Engineer: The target is a DUF4926 domain-containing protein from Pseudomonas: MNIFRENDVIRLREEVEASIITGDEIFVPKGTIGTIVLVHGNPDQPSAYEIEFFIPGQNDFALATVDVTCVSKV

The starting design is an 81-residue minibinder: SLEELLRLIEEGELDFREIYKGVKLELKKMGLSEEQLREFLRILRRRIFKVYVKAAEEGEPVDNKEMRRVVEEVIKEVKAQ

Analyst: All structures and binding effects here are computed predictions, not laboratory measurements.

Engineer: Should the binder edit R46D go into affinity maturation?

Analyst: No; it is predicted to undermine binding severely. Arg46, on the binder's third helix, forms a salt bridge with target Glu52 and rests against Phe61. With aspartate, no reliable binding arrangement emerges, plausibly because a negative charge now faces the glutamate.

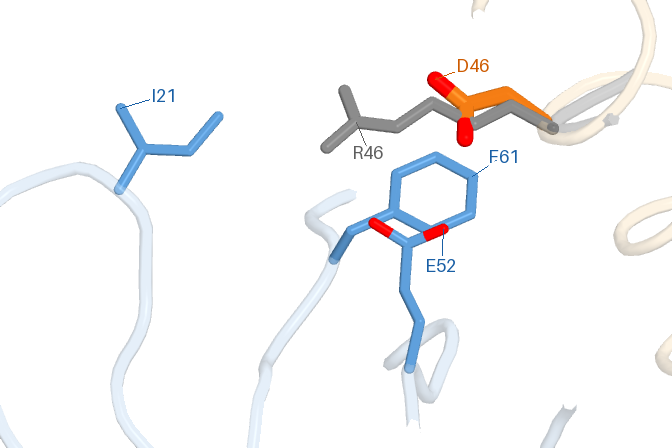
R46D overlaid on the parent's pose, with the old side chain gray, the new one orange, and target Ile21, Glu52 and Phe61 blue. Throughout, dashed lines are the polar contacts of just the one model drawn; the text follows the consensus of the predictions, so the two can differ.

Engineer: For R45T, which way does binding move?

Analyst: Sharply downward, in the prediction. Binder Arg45 hydrogen-bonds to the target's Asn7, Thr35 and Ile36 backbone, touches Val37 and pairs with Glu52. Threonine is probably too short to span that network, and the variant has no convincing placement.

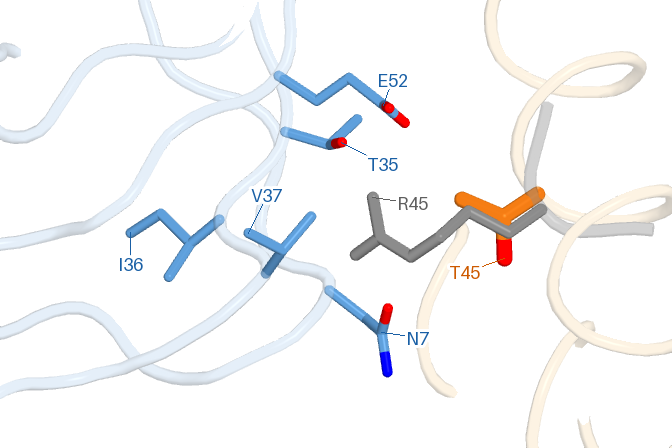
R45T overlaid on the parent's pose, near target Asn7, Thr35, Ile36, Val37 and Glu52.

Engineer: Would E57G bind better or worse than the parent?

Analyst: Far worse, as modelled. Binder Glu57 only grazes target Pro56, so its contacts don't explain why the docking becomes uncertain. Glycine's flexibility may destabilize this part of the third helix.

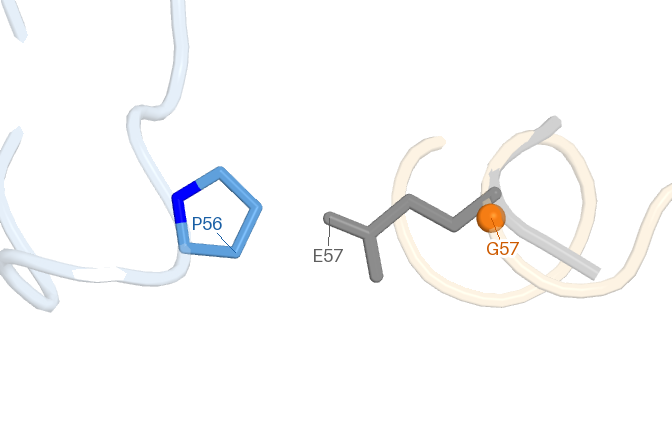
E57G overlaid on the parent's pose, beside target Pro56.

Engineer: What happens to binding with F49A?

Analyst: It is expected to fall steeply. Phe49, on the binder's third helix, covers target strand residues Ile33, Gly34, Thr35, Phe53 and Phe54. Alanine's methyl group presumably leaves this largely nonpolar patch unfilled, and no dependable complex results.

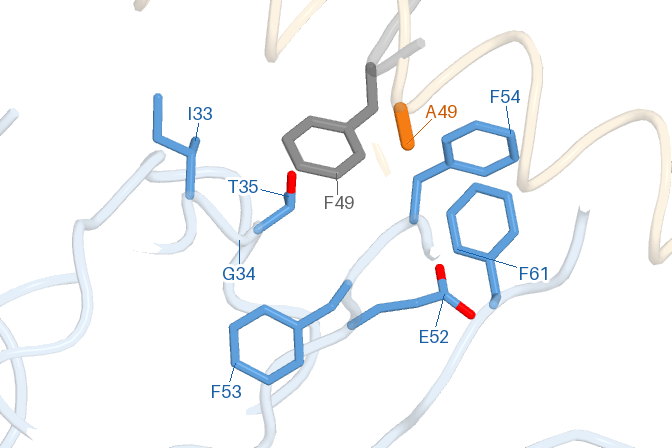
F49A with target Ile33 to Thr35, Glu52 to Phe54, and Phe61.

Engineer: Does F49L do anything to binding?

Analyst: Yes, it strengthens predicted binding. Leucine keeps target Gly34, Phe53 and Phe54 while trading Ile33 and Thr35 for Glu52 and Phe61, and binder Val53 gains target Pro56. A branched hydrophobic side chain may settle here more easily than a rigid ring. This variant becomes the parent.

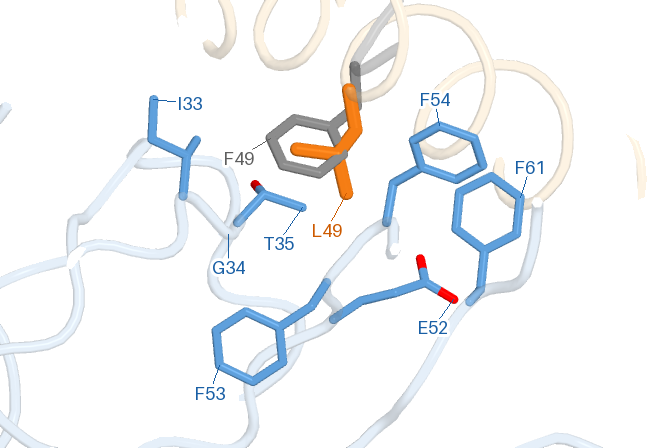
F49L with target Ile33 to Thr35, Glu52 to Phe54, and Phe61.

Engineer: Should R45V be carried forward?

Analyst: No; modelled binding suffers badly. In this parent, binder Arg45 hydrogen-bonds to target Asn7 and lies against Thr35 and Val37. Valine has neither that reach nor a side-chain donor, which may be why the variant finds no clear seat.

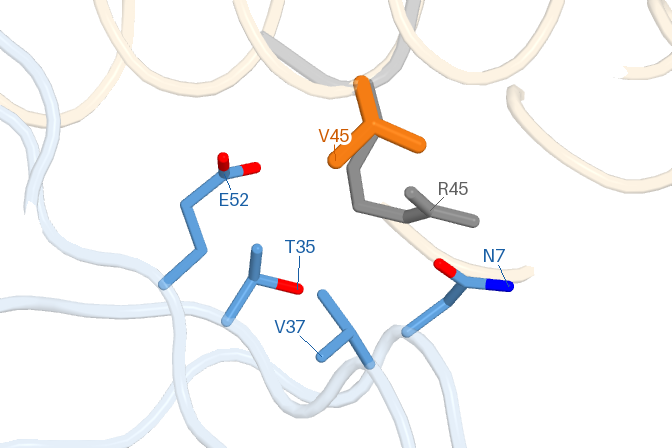
R45V overlaid on the parent's pose, near target Asn7, Thr35, Val37 and Glu52.

Engineer: In which direction does R45Q take binding?

Analyst: Far downward, by prediction, leaving the binder's position unresolved. Glutamine can donate hydrogen bonds, but it is shorter than arginine and neutral. Polarity alone seems insufficient beside target Asn7, Thr35 and Val37.

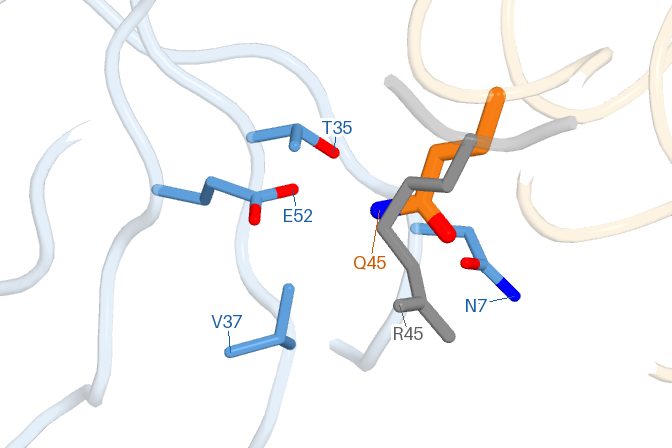
R45Q with target Asn7, Thr35, Val37 and Glu52.

Engineer: Would Y20M bind better or worse than the parent?

Analyst: Better, as computed. At position 20, on the binder's second helix, both tyrosine and methionine touch target Asn7, so the contacts don't explain the gain. A slimmer, flexible side chain may simply fit more comfortably. Y20M joins F49L in the parent.

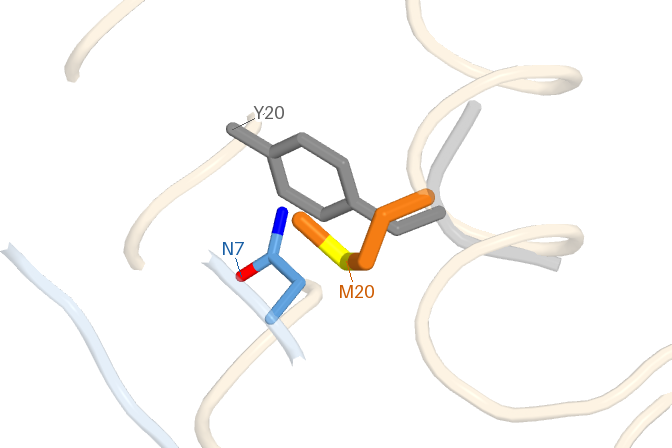
Y20M beside target Asn7.

Engineer: What happens in the round with Y52M?

Analyst: Predicted binding goes down. Methionine preserves the contact that binder Tyr52 makes from the third helix to target Val9. Nearby, however, binder Arg45 loses target Thr35, and binder Leu49 exchanges target Gly34 for Glu52. The ring may help hold the helix in position, and Tyr52 stays.

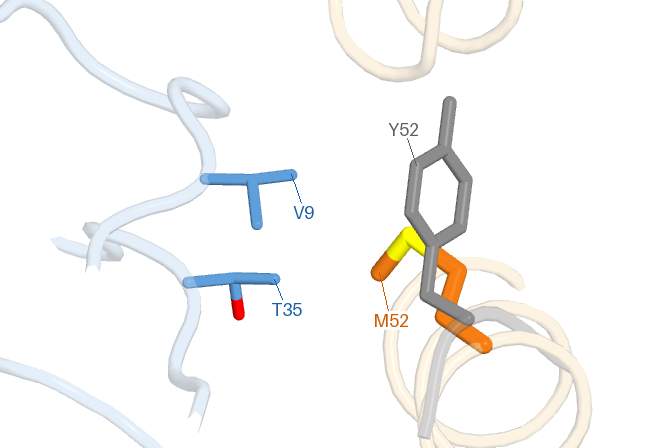
Y52M with target Val9 and Thr35.

Engineer: Does R46W affect binding at all?

Analyst: Yes, it greatly weakens modelled binding. Binder Arg46 leans on target Glu52 and Phe61 and forms a salt bridge with the glutamate. Tryptophan offers a broad ring but no charge, and yields no trustworthy complex. Together with the aspartate result, that suggests the charge pairing matters, though bulk may also hurt.

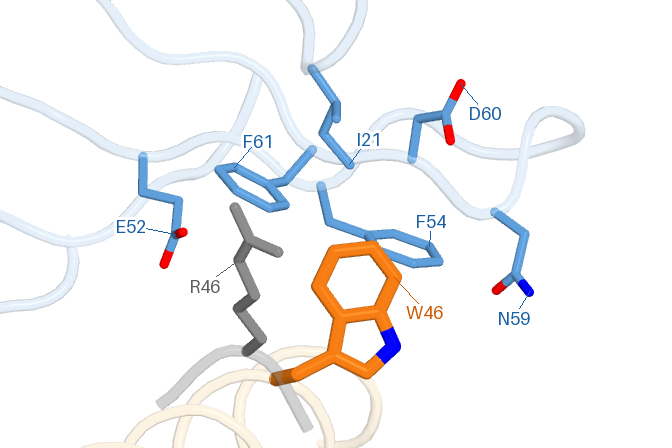
R46W with target Ile21, Glu52, Phe54, Asn59, Asp60 and Phe61.

Engineer: Should F16A go into the design?

Analyst: Yes; it is predicted to boost binding greatly. Phe16, on the binder's second helix, touches target Asn7, Val9 and Thr35, whereas alanine keeps only Val9. Binder Leu49 gains target Ile33, binder Val53 loses target Pro56, and binder Asp15 comes near the like-charged target Asp8. Those changes don't obviously add up to a gain, but removing the ring may relieve crowding against the target's strands. The parent now includes F16A.

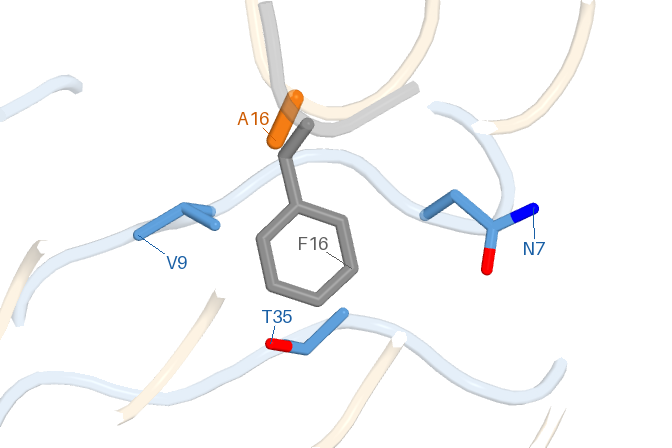
F16A with target Asn7, Val9 and Thr35.

Engineer: Which way does binding shift with R45L?

Analyst: Steeply downward, as modelled. Binder Arg45 now lies along target Thr35 and Val37 and forms a salt bridge with Glu52. Leucine could supply nonpolar contact, yet no reliable docking appears. Like the other replacements here, it points to a need for both length and positive charge.

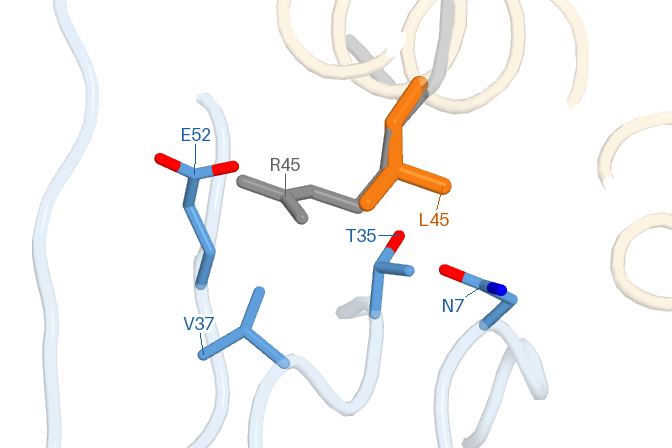
R45L with target Asn7, Thr35, Val37 and Glu52.

Engineer: Is V53S better or worse than the parent?

Analyst: Neither; predicted binding is about the same. Val53, on the binder's third helix, touches target Ile33 and Phe54. Serine retains Phe54, while binder Ala56 picks up Ile33, perhaps compensating. The parent keeps valine.

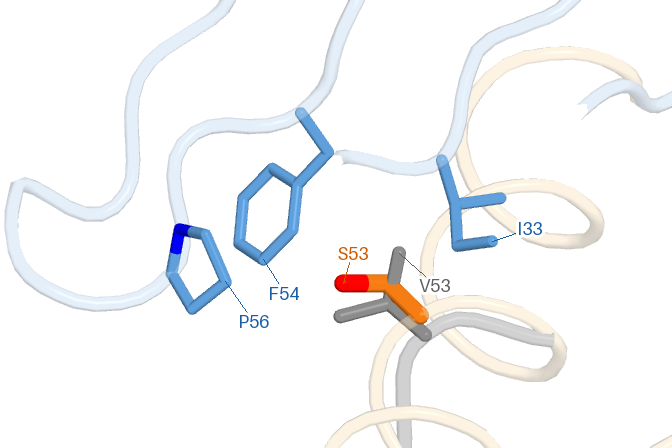
V53S with target Ile33, Phe54 and Pro56.

Engineer: What happens to binding with E57S?

Analyst: It is expected to stay put. Binder Glu57 rests on target Pro56 in this parent, and serine makes no lasting contact, so that interaction looks dispensable. This fits a backbone explanation for the glycine result, although that round has a different parent. Glu57 stays.

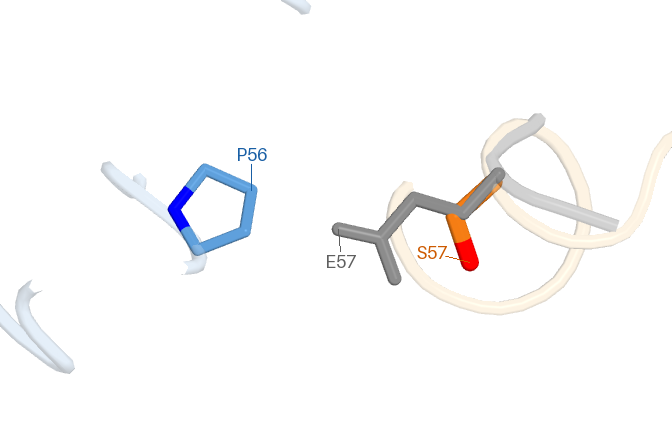
E57S beside target Pro56.

Engineer: Does R17L change binding?

Analyst: Yes, it weakens it in the prediction. Arg17, on the binder's second helix, touches target Arg5, Asn7 and Asp8, with a salt bridge to Asp8 and a backbone-to-backbone hydrogen bond to Asn7. Leucine keeps only the packing against Arg5 and Asp8. Binder Arg45 also swaps its bridge to target Glu52 for a hydrogen bond to Asn7. The losses apparently outweigh any relief from repulsion by target Arg5, so Arg17 stays.

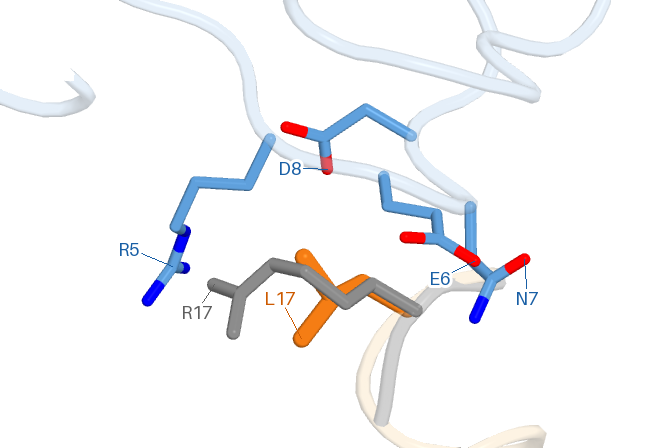
R17L with target Arg5, Glu6, Asn7 and Asp8.

Engineer: Should L49Y be adopted?

Analyst: No; it is predicted to undermine binding heavily. Tyrosine keeps leucine's contacts with target Ile33, Gly34, Phe53, Phe54 and Phe61, and adds hydrogen bonds to the Ile33 and Phe54 backbones. But binder Lys50 loses target Phe54 and Phe61, and binder Val53 also loses Phe54. The larger ring may prop the helix away from that aromatic surface.

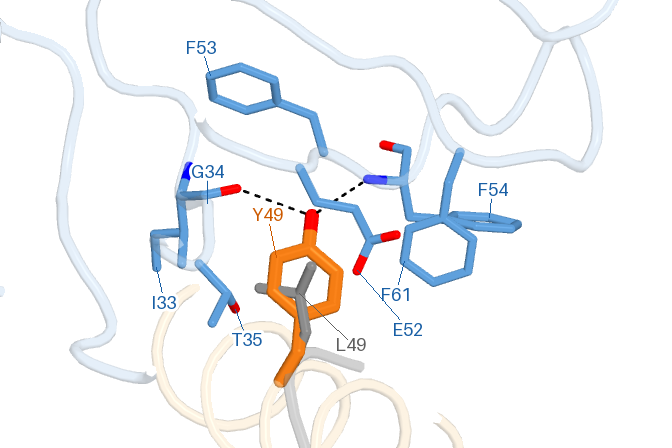
L49Y with target Ile33 to Thr35, Glu52 to Phe54, and Phe61.

Engineer: Which design ranks best overall?

Analyst: F16A/Y20M/F49L, with a confidently modelled interface and far better predicted binding than the start: SLEELLRLIEEGELDAREIMKGVKLELKKMGLSEEQLREFLRILRRRILKVYVKAAEEGEPVDNKEMRRVVEEVIKEVKAQ

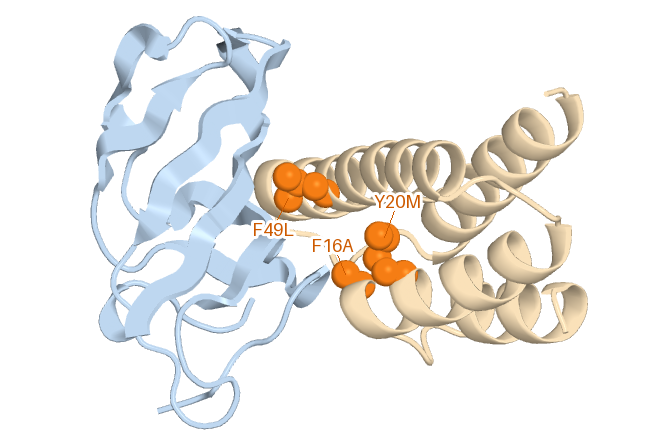
The final complex, with the target pale blue, the binder pale orange, and the F16A/Y20M/F49L side chains as orange spheres.

Engineer: What does this target want from a binder?

Analyst: The predictions favor arginines at binder positions 45 and 46, both paired with target Glu52, and another at 17, paired with target Asp8. Every replacement tried there lowers predicted binding, most severely at 45 and 46.

They also favor carefully sized nonpolar side chains. Leucine at binder position 49 suits the target patch around Ile33, Phe54 and Phe61 better than phenylalanine, while alanine seems too small and tyrosine seems to displace its neighbors. On the second helix, alanine at 16 and methionine at 20 beat the starting aromatics beside target Val9 and Asn7. Rings aren't always a burden, though, since binder position 52 prefers tyrosine to methionine.

Binder positions 53 and 57 each tolerate serine, but glycine at 57 is best avoided. So is judging an edit by its own contacts alone, because a side chain can add hydrogen bonds while the packing around it is lost.